# Fitting a nanobody to a response regulator from Alcaligenaceae

A protein surface that mixes charged side chains, small hydrophobic patches and exposed backbone poses a difficult chemical problem. Its polar groups are already well served by water, so a binder must replace whatever hydrogen bonds it displaces while also fitting the nonpolar parts. The site on this target, a two-component response regulator from Alcaligenaceae, was such a surface, with an acidic helix beside a loop and strand bearing basic and hydrophobic residues. All structures and effects described here came from computation, and none from experiment.

Target sequence, possibly a single domain of the protein: MLAADGLLRIGLLEDDEDFRDELALGLEGFGFKVVFVRGDSASFYEALQAQACDIVILDANVPGDDGFSVATRLRAHGNLGIIMLTGRGALEDRVRGLEGGPTPI

Starting nanobody: QVQLVESGGGLVRTGGSLRLSCAASGSISRGSDFKWYRQAPGLQREWIATINSRGRTAYASSVEGRFTGSRENEETVYLYLNNLEPEDTAVYYCEVNDDDLLAEYWGQGTQVTVSS

This is the structural model for those sequences.
Amino acid sequence: MLAADGLLRIGLLEDDEDFRDELALGLEGFGFKVVFVRGDSASFYEALQAQACDIVILDANVPGDDGFSVATRLRAHGNLGIIMLTGRGALEDRVRGLEGGPTPI
Amino acid sequence: QVQLVESGGGLVRTGGSLRLSCAASGSISRGSDFKWYRQAPGLQREWIATINSRGRTAYASSVEGRFTGSRENEETVYLYLNNLEPEDTAVYYCEVNDDDLLAEYWGQGTQVTVSS
Repeated sequence: MLAADGLLRIGLLEDDEDFRDELALGLEGFGFKVVFVRGDSASFYEALQAQACDIVILDANVPGDDGFSVATRLRAHGNLGIIMLTGRGALEDRVRGLEGGPTPI
Repeated sequence: QVQLVESGGGLVRTGGSLRLSCAASGSISRGSDFKWYRQAPGLQREWIATINSRGRTAYASSVEGRFTGSRENEETVYLYLNNLEPEDTAVYYCEVNDDDLLAEYWGQGTQVTVSS
């Protein structure tokens, strides 16, 4: 990965196609780089192994492991920021917080 | 595997217009996004536009309303630069993010210079 632009890299887990397009485009509008999106936990784990990212944004309701189980599994990853989607309105506020750097869990 | 070639840059007066193009060699996945960045001298590279795999677009606030992206086909996109200002002077880069293959490809850039 050649993210020499200094932008924080985001992996997104969301199975709703329209919503994940909206999220990804919105995050880029706030100055983040979305490096992959996936609709289920199994393909998300595969993408995370292949692409470095700084933050993951996880919807709780996806096929496979639910987003909270995904978060638990990923917490051992040390430097990875984890953000849970608990509602569409709250995401905009959380993304604004990311402009200053990773949000601790 | 994929090469990107930007073209259409040049010298233009304030208020002028240019059309940039980005063409990918070879096949890229249907899940690929095209993105435009620019880098002015002494500044960090700046995202300016995305044309996603479903044809949706988004723009940085600095260019919204003046720049328009369109996708010609799976391998080619355009960026229309209108009402250009000297602050738009930069090298413009095309990036393809092939989400299916988890691959990023970058072009070498095309220079845009806006004179007073």

Residues are numbered sequentially along each chain, without an antibody numbering scheme. In the starting model, the binder's CDR2 lay against the target's helix, from E17 to L25, and its CDR3 ran along the target's K33 to R38. Each trial mutated the working design, meaning the best binder so far, and was compared with it.

## Trial 1: R54N

R54N replaced a CDR2 arginine that formed salt bridges with the target's E17, D18 and D21. Upon this mutation, the complex was predicted to form about as readily, and the working design was unchanged. N54 made no stable contact, while the binder's Q44 and R45 picked up hydrogen bonds to the target's backbone at G6 and D5. These may have compensated, or the exposed salt bridges may have been worth little in competition with water.

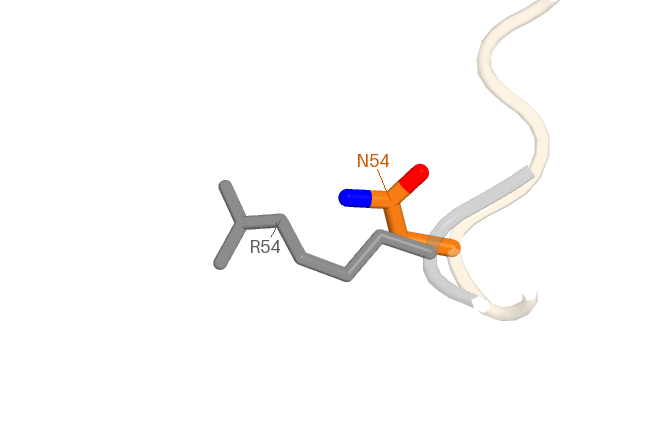
R54N, with the old binder laid onto the new pose; close-ups show the old side chain in gray, the new in orange and target residues in blue, though none is near enough to appear here. Only one of the repeated predictions is pictured each time, with dashes for its possible hydrogen bonds; the description keeps to bonds found in a majority of the models.

## Trial 2: A58V and D99Y

A58V enlarged a CDR2 residue resting on the target's L25. D99Y replaced a CDR3 aspartate that touched the target's F36, hydrogen-bonded to the V37 backbone and held R38 by a salt bridge and a backbone hydrogen bond. The double variant probably bound more strongly, according to the prediction, and became the working design.

V58 still met L25. Y99 lay along the target's V34 to V37, bonded to the V34 backbone and kept the backbone link to R38. Both mutations offered more nonpolar surface, but this trial could not apportion the credit.

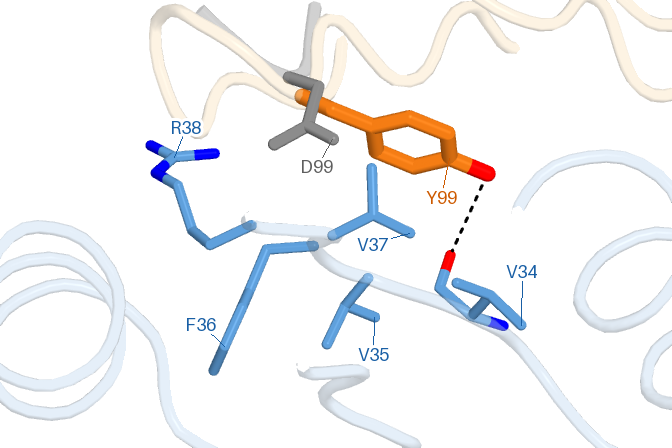
D99Y beside the target's V34, V35, F36, V37 and R38.

## Trial 3: R54H

R54H altered the arginine that now paired with the target's D18 and D21. As a result, predicted affinity was neither gained nor lost to any clear degree, and arginine was retained. H54 only grazed D21, which again suggested that these salt bridges contributed little.

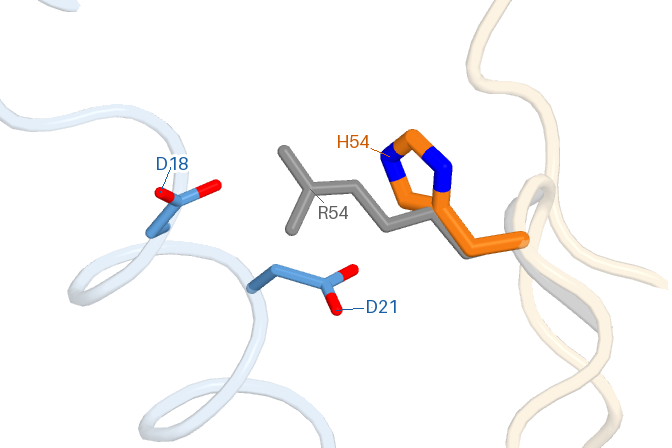
R54H near the target's D18 and D21.

## Trial 4: T50V

T50V exchanged a hydroxyl for a methyl group in CDR2, where threonine touched and hydrogen-bonded to the target's E28. Its predicted effect was to weaken binding, so it was discarded. V50 contacted the target's L25 instead, and the binder's K35 and Y99 lost their bonds to the target's V34 backbone. Since valine and threonine are similar in shape, the missing hydroxyl was the likely cause: a carboxylate in an interface needs polar partners.

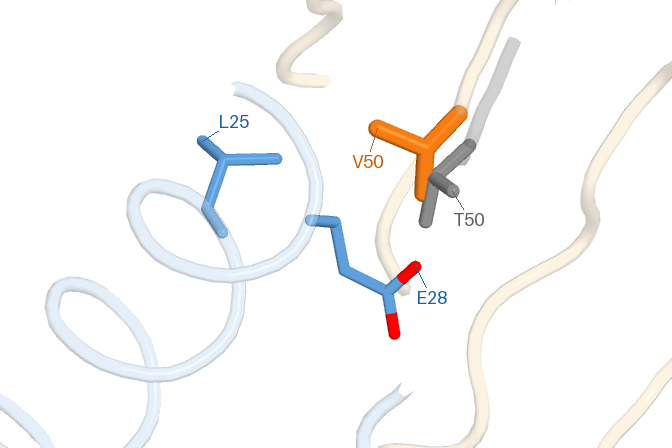
T50V with the target's L25 and E28.

## Trial 5: E104T

E104T removed a CDR3 carboxylate that formed salt bridges with the target's R9 and K33. Upon this change, the modelled complex formed less readily, and glutamate stayed. T104, shorter and uncharged, found no lasting partner. This ion pairing apparently mattered more than that at binder position 54.

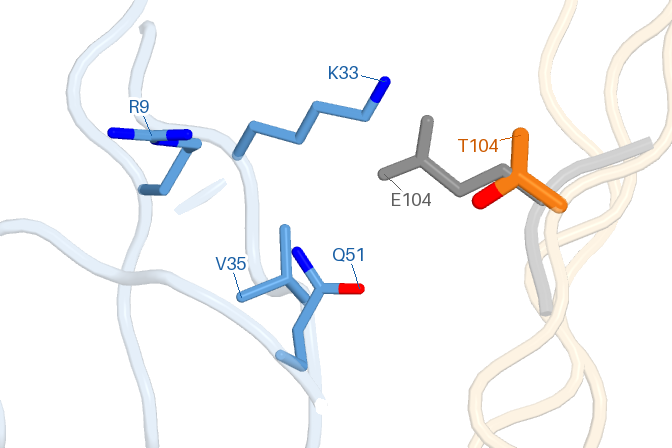
E104T with the target's R9, K33, V35 and Q51.

## Trial 6: Y99W

Y99W enlarged the ring lying along the target's V34 to V37, at a residue that also hydrogen-bonded to V34 and R38. The variant was expected to bind about as strongly and was not adopted. W99 preserved these contacts and reached the target's A24, but the binder's K35 lost its bond to the V34 backbone. The extra aromatic surface seemed to bring no net benefit.

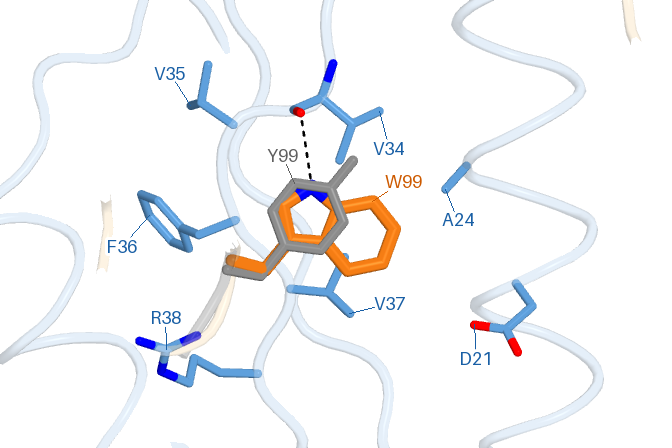
Y99W with the target's D21, A24 and V34 to R38.

## Trial 7: N52I

N52I put a hydrophobic side chain in place of a CDR2 asparagine that touched the target's L25. As a result, much of the predicted affinity was lost, and the mutation was dropped. I52 contacted both L25 and the target's D21, so the contacts alone did not explain so large a loss. A branched hydrocarbon may have shielded D21 from water, or disturbed a loop shape that asparagine supported.

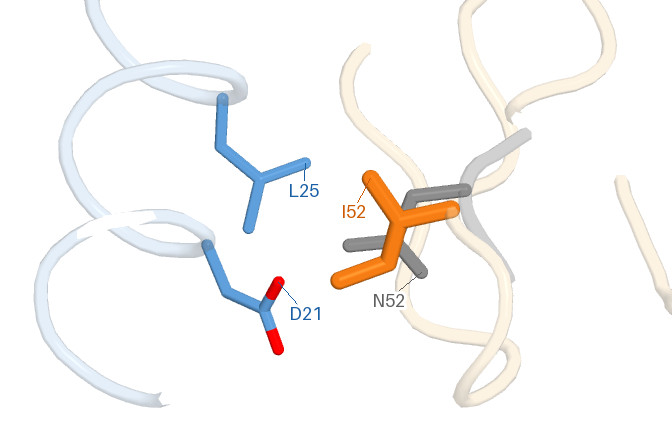
N52I beside the target's D21 and L25.

## Trial 8: R30S and L102A

R30S changed a CDR1 residue with no persistent target contact, and L102A shortened a CDR3 leucine lying against the target's F36 and A47. Their combined effect was to weaken computed binding, and neither was kept. S30 also stayed clear of the target, while A102 touched A47 but no longer F36. Lost hydrophobic packing was a plausible cause, although an indirect effect of R30S could not be excluded.

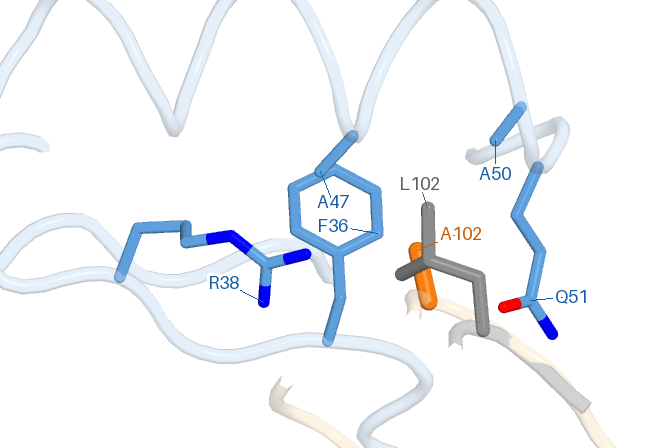
L102A with the target's F36, R38, A47, A50 and Q51.

## Trial 9: K35R

K35R substituted one base for another in CDR1, where lysine formed a salt bridge with the target's E28 and a hydrogen bond to its V34 backbone. Upon this mutation, the complex was predicted to form more readily, and R35 entered the working design.

Arginine kept both interactions and also leaned on the target's K33, despite their like charges. Nearby, the binder's Y37 gained a hydrogen bond to K33 and its N97 met the target's V35. The broad guanidinium group, with more hydrogen-bond donors than an amine, probably spanned the carboxylate and the backbone more effectively.

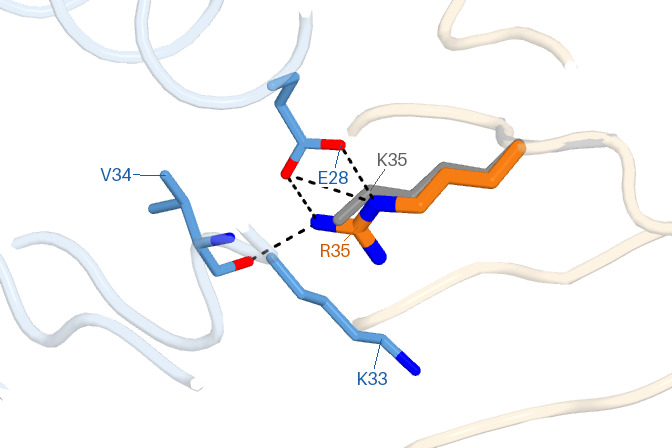
K35R with the target's E28, K33 and V34.

## Trial 10: Y99N

Y99N replaced the ring covering the target's V34 to V37, and bonded to the V34 backbone, with a small amide. The variant probably bound more strongly, as modelled, and became the working design.

N99 gave up the ring's packing but hydrogen-bonded to the target's V37 backbone, and to R38 through both its side chain and its main chain. An amide can donate and accept hydrogen bonds, which appeared to suit this strand better than aromatic cover.

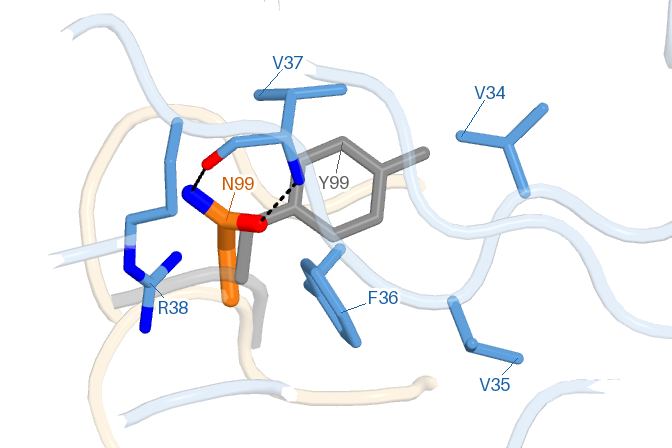
Y99N along the target's V34 to R38.

## Trial 11: N99D

N99D restored the original aspartate where asparagine bonded to the target's V37 backbone and R38. As a result, predicted affinity was lost, so asparagine remained. D99 formed a salt bridge with R38 and kept the backbone link to it, but lost the bond to V37. With the two side chains so close in size, the amide's ability to donate a hydrogen bond was probably worth more than the charge.

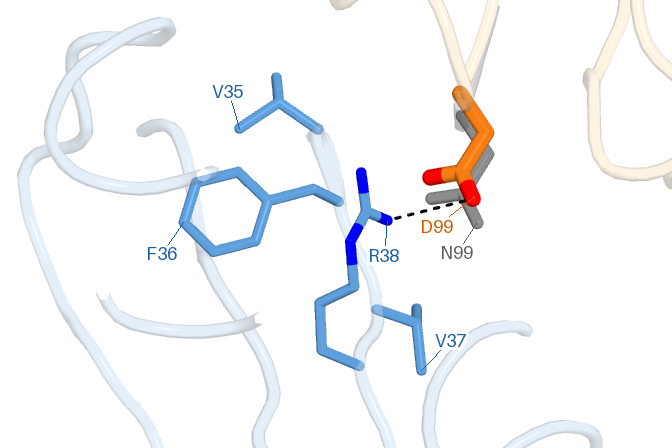
N99D with the target's V35, F36, V37 and R38.

## Trial 12: N52V and N99W

N52V changed the asparagine against the target's L25, and N99W changed the one bonded to the target's V37 and R38. Together they greatly weakened predicted binding and were rejected. V52 still touched L25, while W99 spread over the target's A24 and V34 to V37, bonding to the V34 backbone instead of V37. The result echoed N52I, another branched hydrophobic substitution, but loss of the amide at position 99 could also have contributed.

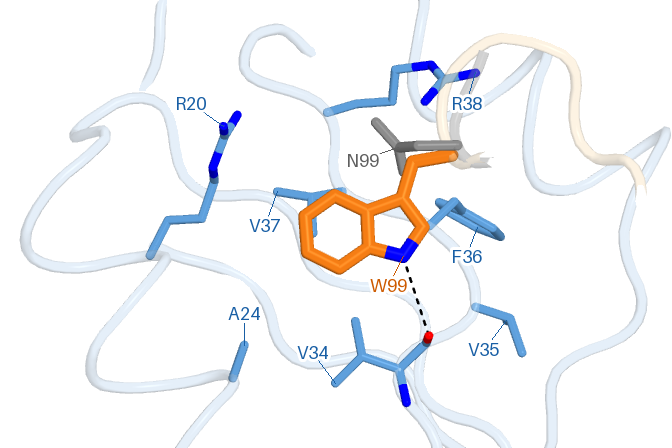
N99W with the target's R20, A24 and V34 to R38.

## Trial 13: E95Y and N99A

E95Y replaced a CDR3 glutamate paired with the target's K33, and N99A removed the amide serving the target's V37 and R38. Upon these mutations, the computed complex formed less readily, and both were set aside. Y95 touched and hydrogen-bonded to K33 without offering a countercharge, and the binder's R35 lost contact with that lysine. A99 kept only the backbone bond to R38. Either mutation, or both, could have accounted for the decline.

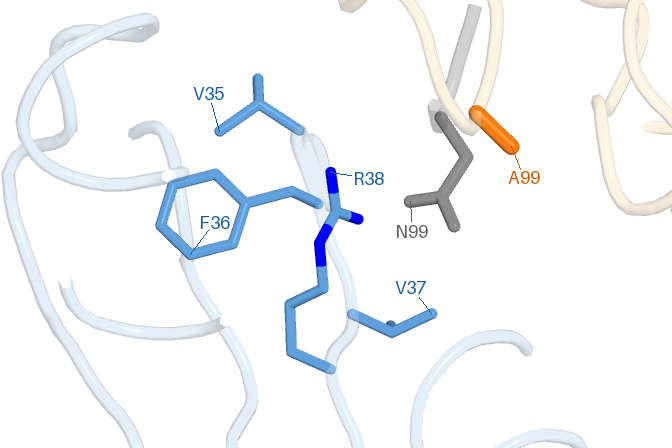
N99A with the target's V35, F36, V37 and R38.

## Trial 14: V58A

V58A reverted a valine that now rested on the target's L25, E28 and G29. The variant was predicted to bind less strongly, so valine stayed. A58 only brushed L25 and G29. Glycine leaves a hollow on a helix surface, which valine probably helped to fill. This reversion isolated a benefit of V58, at least in the design as it then stood.

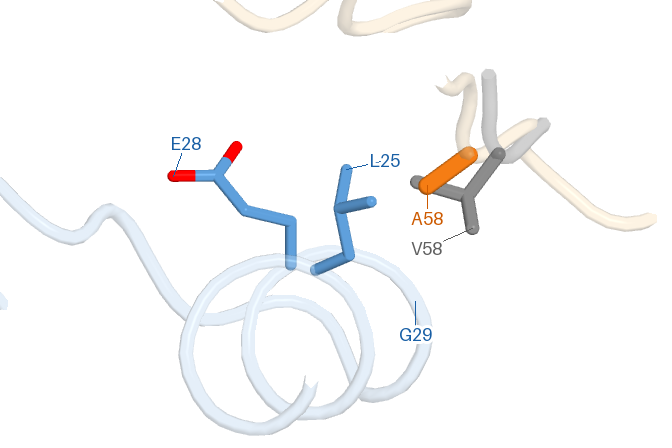
V58A facing the target's L25, E28 and G29.

## Trial 15: R35P

R35P replaced the arginine engaging the target's E28, K33 and V34 backbone. As a result, modelled affinity fell sharply, and the mutation was abandoned. P35 made no stable contact, and new polar links from the binder's N52 and R56 to the target's D21, and from its N97 to the target's V34, did not make up the difference. Proline has neither a charge nor a hydrogen-bond donor, and it may also have distorted the nanobody's backbone.

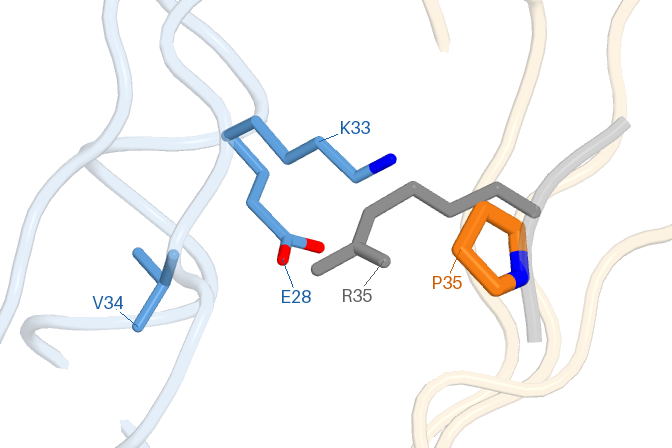
R35P with the target's E28, K33 and V34.

## Trial 16: T57K

T57K added a positive charge at a CDR2 position that scarcely reached the target's L25. Its predicted effect was to leave binding much as it was, and threonine was retained. K57 was equally peripheral and formed no salt bridge. A base near an acidic helix apparently achieved little without a partner in reach.

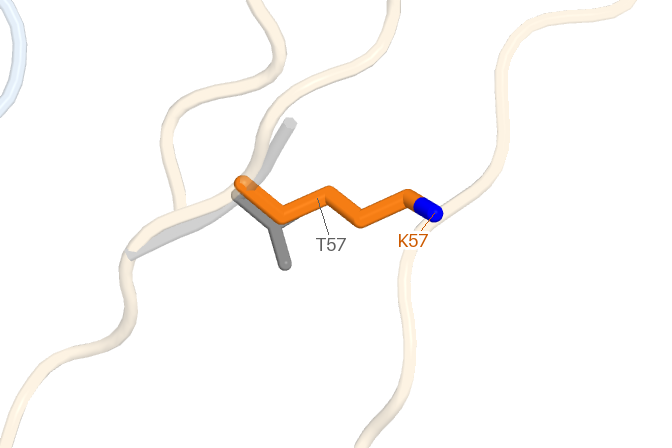
T57K, with no target residue near enough to be drawn.

## Trial 17: N97Q and L102I

N97Q lengthened a CDR3 side chain touching the target's V35, and L102I reshaped the one against the target's F36, A47 and Q51. Upon these mutations, the complex was expected to form less readily, and neither was adopted. Both residues kept their partners, and I102 also reached the target's A50. The contacts therefore explained neither the loss nor which mutation caused it.

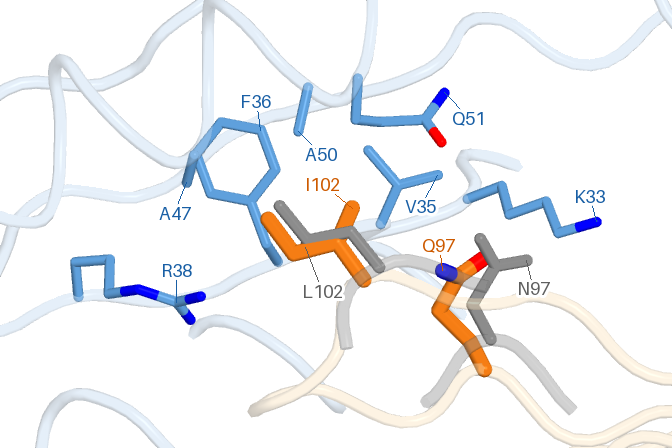
N97Q and L102I with the target's K33, V35, F36, R38, A47, A50 and Q51.

## Trial 18: R54N

R54N was tried again on the current working design, where the arginine paired with the target's D18 and D21. The variant probably bound about as strongly, by prediction, and arginine was kept. N54 hydrogen-bonded to D21. The tolerance seen earlier thus persisted, suggesting that charge at this position was dispensable.

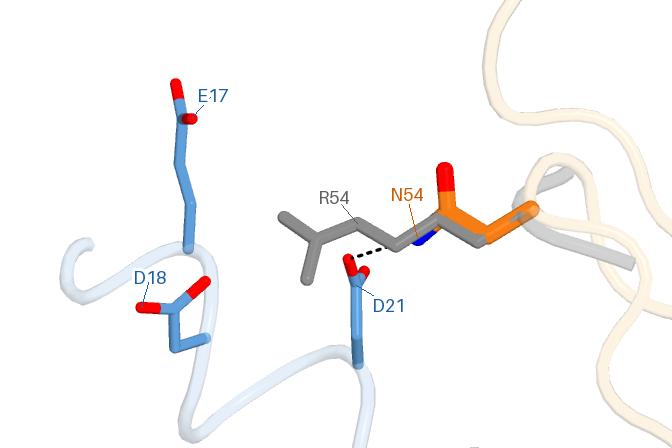
R54N near the target's E17, D18 and D21.

## The resulting design

The best design overall was the one reached in trial 10, which differed from the start by K35R, A58V and D99N. It was predicted to bind far more strongly than the starting nanobody, and its interface was modelled with confidence.

Final nanobody: QVQLVESGGGLVRTGGSLRLSCAASGSISRGSDFRWYRQAPGLQREWIATINSRGRTVYASSVEGRFTGSRENEETVYLYLNNLEPEDTAVYYCEVNDNDLLAEYWGQGTQVTVSS

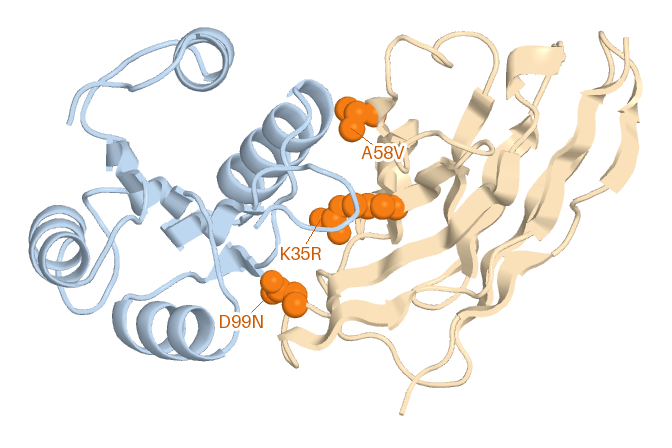
The whole final complex, with the target in pale blue, the binder in pale orange and side chains that differ from the start as orange spheres.

## What this target wants from a binder

The predictions favored precise polar pairing at the center of the site. The target's E28 was best served by arginine at binder position 35, which also reached the V34 backbone, and by the hydroxyl of the binder's T50. The target's V37 and R38 preferred asparagine at binder position 99 to aspartate or tyrosine. The target's K33 favored an acidic partner, as shown for the binder's E104 and only suggested for its E95.

Hydrophobic side chains were favored in particular places: valine at binder position 58 over the target's L25 and G29 and, less certainly, leucine at 102 against the target's F36 and A47. The models argued against proline at binder position 35, valine at 50 and branched hydrophobic replacements for the binder's N52, though only isoleucine was tested there alone. Positive charge at binder positions 54 and 57 made little predicted difference, despite the acidic helix nearby.